# Shaping a nanobody against MutT

The target is DNA mismatch repair protein MutT from Bacillales.

Target sequence: MEEWRGAAGVCINEKSELLMVLQGAPDERRTWSVPSGGKELNETFEDCCMREIEEETGYKTEIIKKMKVKKRKYEEYNISAEVHYFLVKIIGGTRSIQDPDQLIHGIAWKNVQEIKELELSFPEDREFLIECIMK

Starting nanobody, numbered sequentially like the target: QVQLQESGGGLVQAGGSLRLSCVASGRARSTFVRVWFRQAPGKERKFVAAIFFKQPFGAESVKGRFTISRDNAKNTVHLQMNSLKPEDTAVYYCHSPSFFDDDDYWGKGTQVTVSS

Co-folded model of the target and the binder:
Amino acid sequence: MEEWRGAAGVCINEKSELLMVLQGAPDERRTWSVPSGGKELNETFEDCCMREIEEETGYKTEIIKKMKVKKRKYEEYNISAEVHYFLVKIIGGTRSIQDPDQLIHGIAWKNVQEIKELELSFPEDREFLIECIMK
Amino acid sequence: QVQLQESGGGLVQAGGSLRLSCVASGRARSTFVRVWFRQAPGKERKFVAAIFFKQPFGAESVKGRFTISRDNAKNTVHLQMNSLKPEDTAVYYCHSPSFFDDDDYWGKGTQVTVSS
């Protein structure tokens, strides 16, 4: 069974707001997610998380702890997907969208009320993300 | 309303090439996964290729001949089909699965016919 592996970053500020990116094609409805992406060869999941956050937001971060692992098997394709979520904090960098693929169109801090109503790229994460903020 | 649109099918001689496109629009889900399936008349739907973000995957029967790629600026996924064989004849469908459910955005399909 072939594998896809990725990581996502959960960054919460002192106002209890989550760092999110707006993604999608320019002429279609766009959706919000935490910064995330696919793991490259020869990097750890932690390295992947920090790299994807910097690429998508410009912020440099450090890992605080692993939050969860999300897995799915796509039986019909014989592929499994695995995403590691990490709690992170910003340690540097400046807000900047690196957009070579024209996928990221916004960066924002979202509170719990906003997250309840947002159109998410991964709707199954909504409850988990709210729990992260409210802990 | 259909939110995935395939194009690029047609009639081609064995050994030839075609390039299929799948354009997502409307309330399309994230660009995480796009999948090509094919179905010949009277046969079960078969996996052809998938792309998870930038990482491609292909069925054994098409490895080395078919290449899946994406153009996020146009929200388009392509299937480049080379060295086509008569057994590649089928309707090719684009599919966009979610991470946890198979709530299904499927295109209407595009016919590929490979003559000997």
């Amino acid at each position: 069974m072939e594998e896809w592996r990725g990581a996502a970053g959960v960054c919460i500020n002192e106002k209890s707001e989550l760092l999110m990116v707006l993604q999608g094609a320019p002429d279609e409805r766009r959706t919000w997610s935490v910064p995330s992406g696919g793991k490259e060869l020869n990097e750890t999941f932690e390295d992947c998380c920090m790299r994807e956050i910097e690429e998508e937001t410009g912020y440099k971060t450090e890992i605080i702890k692993k939050m969860k692992v999300k897995k799915r098997k796509y039986e019909e394709y014989n592929i499994s997907a695995e995403v590691h979520y990490f709690l992170v904090k910003i340690i540097g960098g400046t807000r900047s969208i690196q957009d070579p693929d024209q996928l990221i169109h916004g960066i924002a801090w979202k509170n719990v009320q906003e997250i309840k109503e947002l159109e998410l790229s991964f709707p199954e994460d909504r409850e988990f993300l709210i729990e992260c903020i409210m802990k | 309303q259909v939110q995935l649109q395939e194009s690029g099918g047609g009639l081609v001689q064995a050994g030839g090439s075609l390039r299929l496109s799948c354009v997502a629009s409307g309330r399309a889900r994230s660009t995480f996964v796009r999948v090509w399936f094919r179905q010949a008349p009277g046969k079960e739907r078969k996996f052809v290729a998938a792309i998870f973000f930038k990482q491609p995957f292909g069925a054994e029967s098409v490895k080395g001949r078919f290449t899946i790629s994406r153009d996020n600026a146009k929200n388009t996924v392509h299937l480049q089909m080379n060295s086509l064989k008569p057994e590649d004849t089928a309707v090719y469908y684009c599919h966009s699965p979610s991470f946890f459910d198979d709530d299904d955005y499927w295109g209407k399909g595009t016919q590929v016919t490979v003559s000997s």

Every structure and outcome here is computed rather than measured, with effects judged by comparing predicted interfaces.

## Trial 1: V33T

So if I introduce V33T into the binder's CDR1, does binding go down?

Result: Yes, predicted binding drops. V33 grazes target Y74, while the more polar threonine grazes target Y77. Despite new contacts elsewhere, the binder's F99 and F100 lose some packing, which may explain the decline. The starting design remains the incumbent.

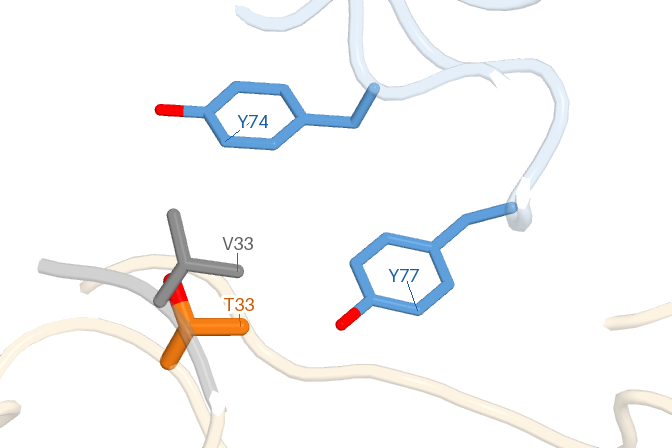
V33T beside target Y74 and Y77, with the old side chain gray, the new one orange and target residues blue. These views use one predicted model apiece and draw its polar contacts as dashes; the description keeps to bonds found in a majority of the models.

## Trial 2: T31N

Would T31N, also in CDR1, tighten or loosen the grip on the target?

Result: Tighten it, in the prediction. Neither residue makes a lasting target contact, and binder R29 now approaches the like-charged target R29, so the contacts do not explain the gain. T31N joins the incumbent.

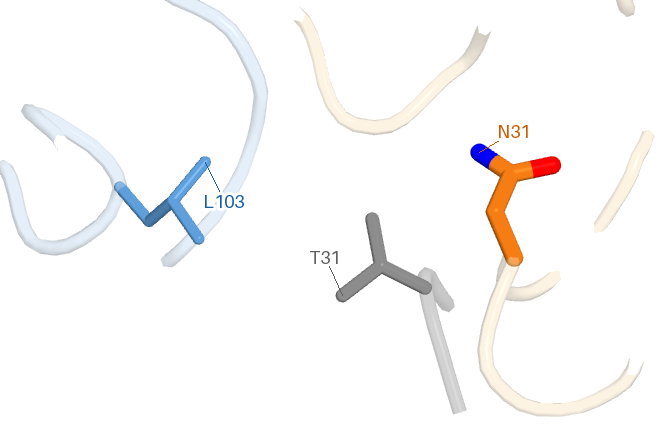
T31N with target L103.

## Trial 3: F100W

What consequence do you predict for target engagement from F100W in CDR3?

Result: Probably weaker engagement. F100 lies against target K70, K71, R72 and E124. Tryptophan keeps these and adds target V83 and F122, but binder S98 loses its backbone hydrogen bond to target Y74. The larger ring may shift the loop. The incumbent stays.

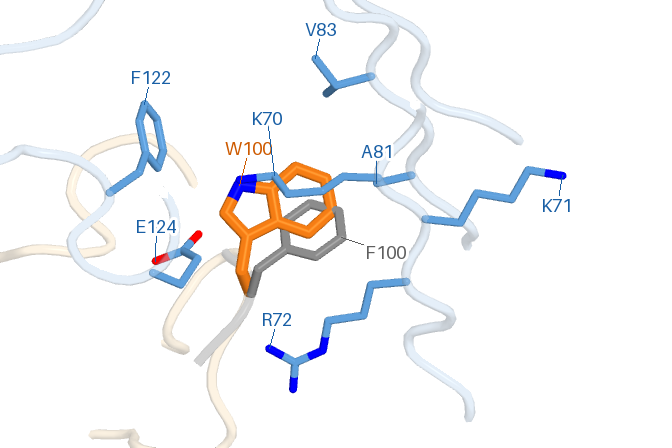
F100W among target K70, K71, R72, V83, F122 and E124.

## Trial 4: R29S

Does the variant with R29S in CDR1 gain or lose affinity for the target?

Result: Neither; predicted affinity is about unchanged. The arginine forms a salt bridge with target E119 and touches P123, but sits near the target's own R29. Serine simply rests against target E28. Losing an attraction and a repulsion may cancel out, and the substitution is not kept.

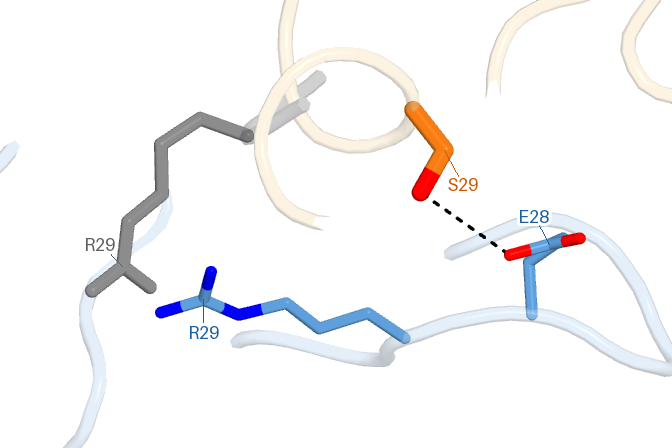
R29S near target E28 and R29, with the old binder overlaid on the new pose.

## Trial 5: F32D and F100W

Could F32D in CDR1, together with F100W, give the binder a tighter hold?

Result: No, a looser hold is predicted. F32 sits against target S121 and F122, whereas aspartate, a poor partner for an aromatic ring, only skims F122. W100 again reaches target V83 and F122. Since F100W already fares worse alone, the aspartate's share is unclear. Neither is kept.

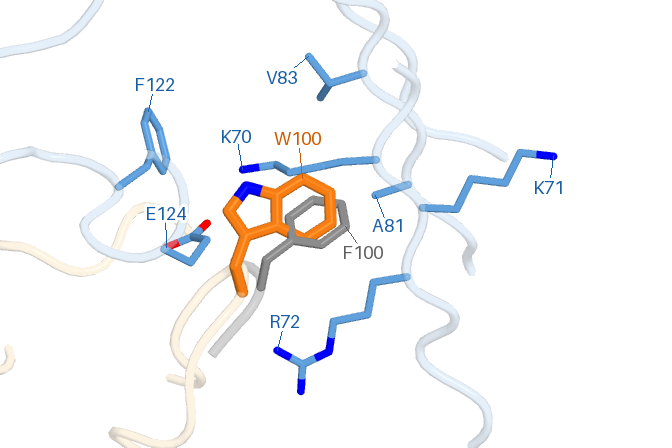
F100W with target K70, R72, V83, F122 and E124.

## Trial 6: F57R

If I introduce F57R into CDR2, does binding go down?

Result: Yes, predicted binding drops sharply. F57 covers target E2, E3, W4 and I79. Arginine might seem suited to the two glutamates, but the variant cannot be placed reliably, so its contacts are unknown. The ring's hydrophobic fit against W4 and I79 probably matters more than charge. The incumbent keeps F57.

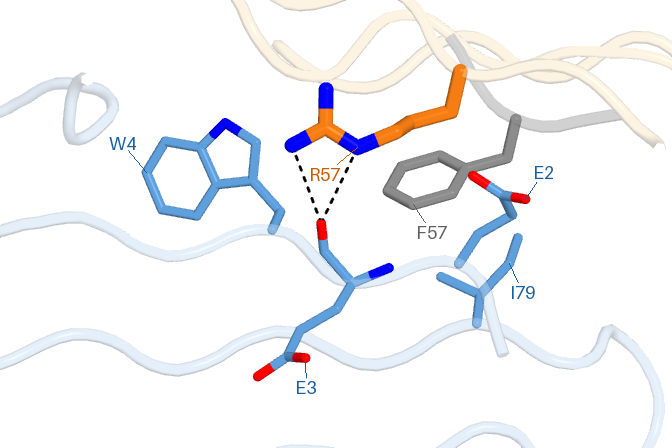
F57R with target E2, E3, W4 and I79.

## Trial 7: V33I and P97Q

Would V33I in CDR1 and P97Q in CDR3 tighten or loosen the grip?

Result: Tighten it, as modelled. V33 has no stable contact in the incumbent, while the longer isoleucine reaches target Y74. P97 rests on target Y77; glutamine only brushes R72, Y74 and Y77. Binder F53 gains packing on target F122, although CDR3 loses backbone hydrogen bonds. Better hydrophobic contact may outweigh that loss, but neither substitution can be credited alone. Both enter the incumbent.

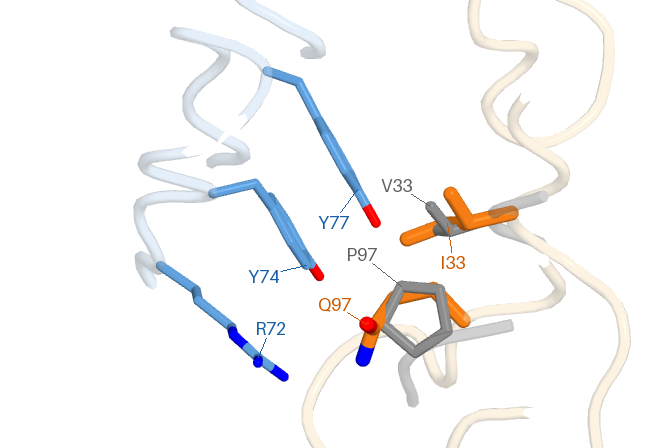
V33I and P97Q beside target R72, Y74 and Y77.

## Trial 8: I33V and F100W

What happens to target engagement with the reversal I33V plus F100W?

Result: Probably no change in engagement. Valine gives up the packing on target Y74 and just grazes Y77, while tryptophan trades target A81 for V83 and F122. Binder F32 loses its packing, but CDR3 regains backbone hydrogen bonds to target R72, so the changes may balance. The incumbent stands.

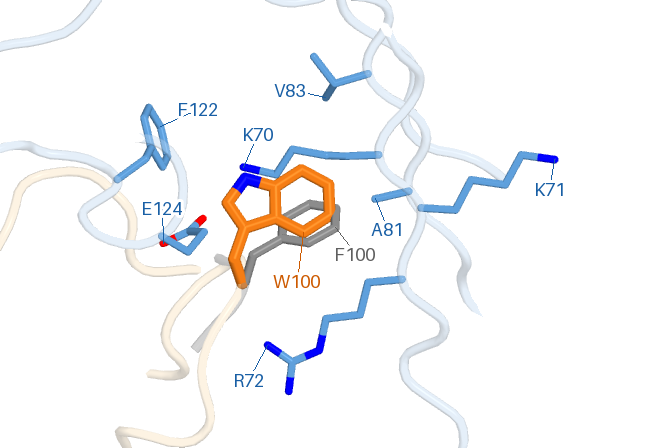
F100W among target R72, A81, V83 and F122.

## Trial 9: F100W

Does the present incumbent gain or lose affinity with F100W alone?

Result: Neither; computed affinity stays about level. Tryptophan makes the same trade, and the backbone bonds to target R72 return, perhaps offsetting packing lost elsewhere. The similar outcome in trial 8 suggests that isoleucine versus valine at binder position 33 matters little, at least alongside W100. F100 stays.

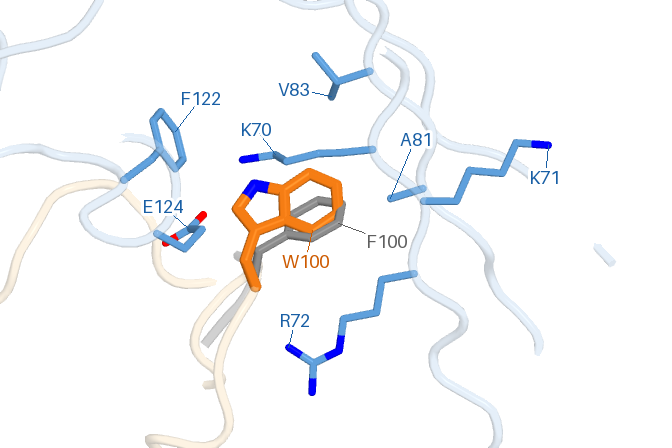
F100W with target K70, R72, A81, V83 and F122.

## Trial 10: S98N

Could S98N in CDR3 give the binder a tighter hold?

Result: No, the predicted hold stays similar. Serine and asparagine both sit at the fringe of target R72 and Y74, so exchanging these small polar side chains probably changes little. The incumbent retains S98.

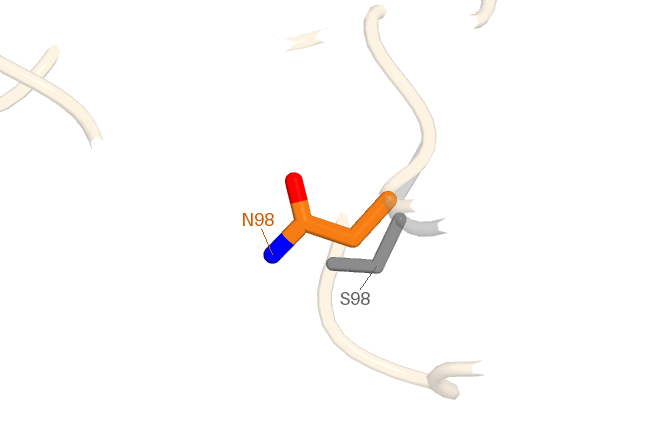
S98N, with no target residue near enough to draw.

## Trial 11: A28S and D101G

So if I introduce A28S into CDR1 and D101G into CDR3, does binding go down?

Result: No, it is predicted to go up. A28's backbone hydrogen bond with target R29 gives way to a light touch of serine on target E28. Glycine keeps the aspartate's backbone bond to target R72, which needs no side chain. Binder S30 and N31 gain hydrogen bonds to target E28 and S121, respectively, and N31 replaces F32 against target F122. This resettling of CDR1 may be the benefit, though either substitution could cause it. Both are carried forward.

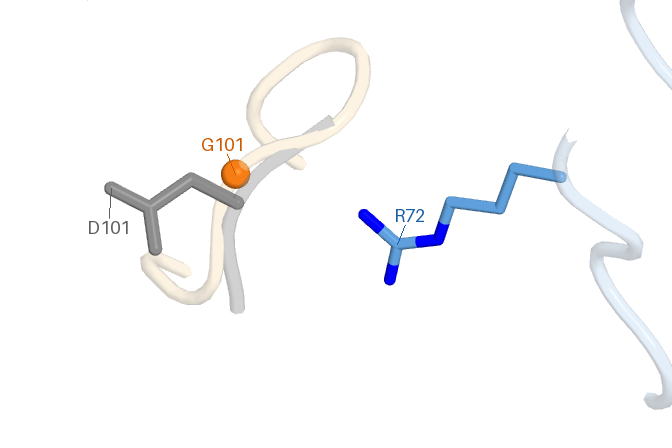
D101G beside target R72.

## Trial 12: F53D

Would F53D in CDR2 tighten or loosen the grip?

Result: Loosen it, according to the prediction. F53 spans target W4 and F122, while aspartate reaches only W4, and binder F99 loses contact with target A81 and V83. A short, charged side chain seems ill suited to this aromatic patch. The incumbent is unchanged.

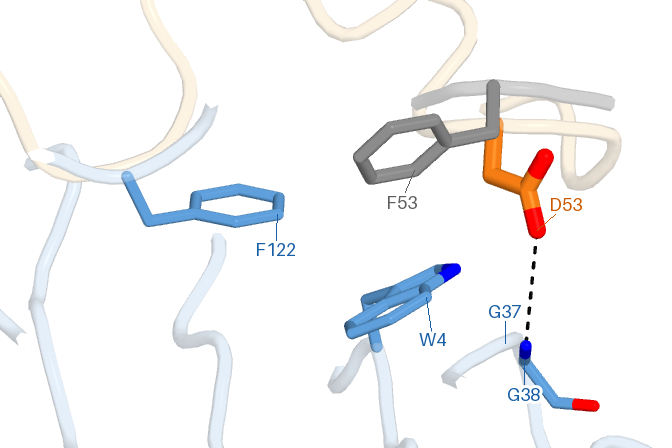
F53D with target W4, G37, G38 and F122.

## Trial 13: S30A and F52W

What do you expect S30A in CDR1 and F52W in CDR2 to do to target engagement?

Result: Probably much weaker engagement. Alanine keeps the backbone hydrogen bond to target E28 but loses the one made by serine's hydroxyl. Tryptophan retains F52's contacts with target W4, Y74, Y77 and I79 and adds A81. The missing bond, crowding by the larger ring, or both could be responsible. Neither substitution is kept.

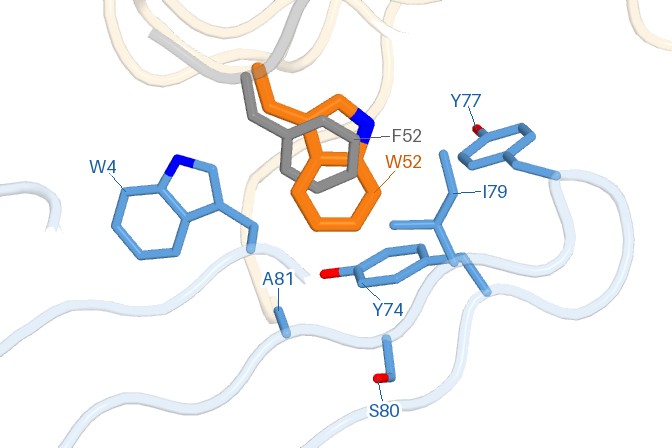
F52W among target W4, Y74, Y77, I79 and A81.

## Trial 14: V35I and F100L

Does a variant with V35I in CDR1 and F100L in CDR3 gain or lose affinity?

Result: It loses predicted affinity. Isoleucine meets target Y77 just as valine does. Leucine keeps target K70, R72 and the backbone bond to Y74, but gives up F100's reach to K71, A81, V83 and E124. Losing the broad ring is the likelier cause, though it is not tested alone. The incumbent stays.

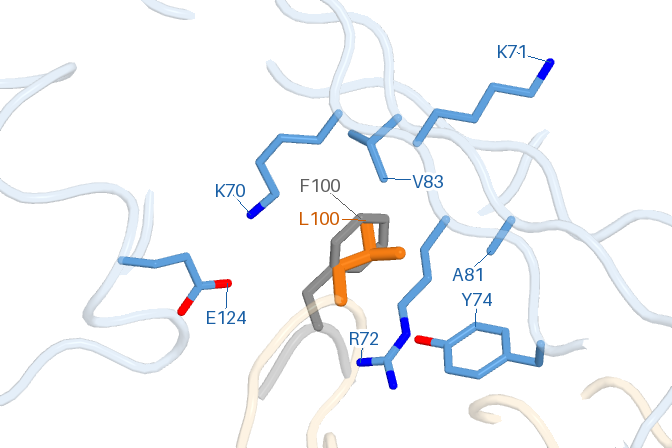
F100L with target K70, K71, R72, Y74, A81, V83 and E124.

## Trial 15: F53A and F57W

Could F53A and F57W, both in CDR2, give the binder a tighter hold?

Result: No, the modelled hold is far looser. Alanine loses target F122 and scarcely reaches W4. Tryptophan keeps target E2, W4 and I79 but loses E3. Binder F52 also comes away from target Y74, Y77 and I79, suggesting that the pair unseats the loop's aromatic cluster. Both are discarded.

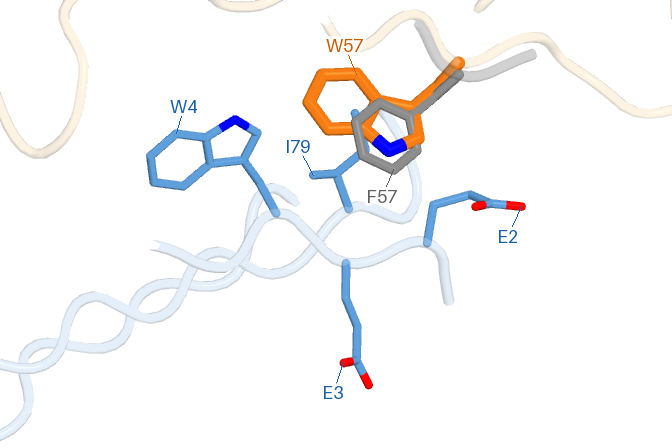
F57W beside target E2, E3, W4 and I79.

## Trial 16: F53R and F99G

If I introduce F53R into CDR2 and F99G into CDR3, does binding go down?

Result: Yes, predicted binding falls steeply. Arginine leaves target W4 and F122 for a hydrogen bond to the backbone of target S36. F99 nestles among target W4, A81, V83 and F122, whereas glycine makes only glancing contacts. Removing both rings probably leaves this hydrophobic patch poorly covered, though their separate costs are unknown. The incumbent stands.

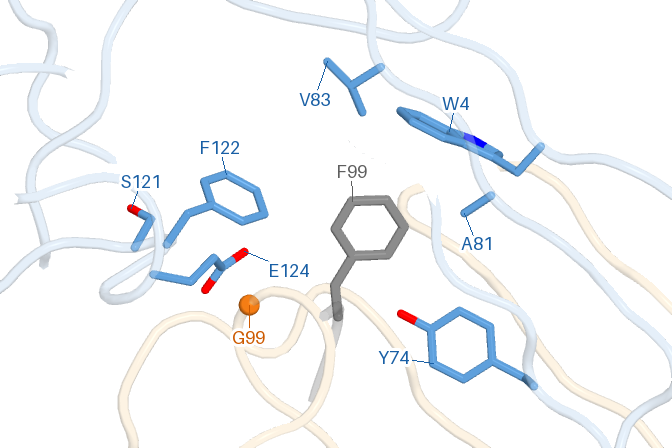
F99G with target W4, A81, V83 and F122.

## The resulting design

The best design is the incumbent from trial 11, carrying A28S, T31N, V33I, P97Q and D101G. It is predicted to bind far better than the start, with a confidently modelled interface.

Final sequence: QVQLQESGGGLVQAGGSLRLSCVASGRSRSNFIRVWFRQAPGKERKFVAAIFFKQPFGAESVKGRFTISRDNAKNTVHLQMNSLKPEDTAVYYCHSQSFFGDDDYWGKGTQVTVSS

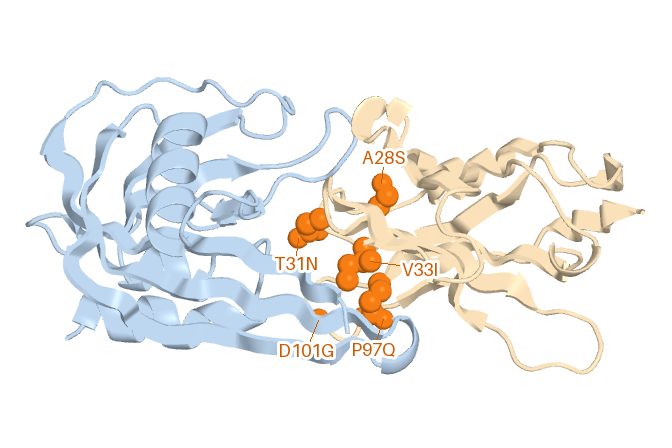
The final complex, with the target pale blue, the binder pale orange and side chains that differ from the start as orange spheres.

## What does this target want from a binder?

The predictions favor phenylalanines at the center of the interface. Binder F52, F53 and F57 gather around target W4 and its neighbors, F99 covers target A81, V83 and F122, and F100 lies along target K70 to R72. Binder I33, V35, F37 and F47 supply hydrophobic partners for target Y74 and Y77.

Around that center, the favored design uses polar contacts. Binder S30 and N31 hydrogen-bond to target E28 and S121, binder K54 and K63 form salt bridges with target D101 and E2, and the backbone of binder G101 meets target R72.

The predicted gains come from modest substitutions in CDR1 and CDR3 that leave the rings intact. The predictions argue against aspartate at binder position 53 or arginine at 57, and every combination that shrinks a central ring fares worse. Extra bulk is no shortcut either: tryptophan at binder position 100 touches more of the target without ever improving predicted binding.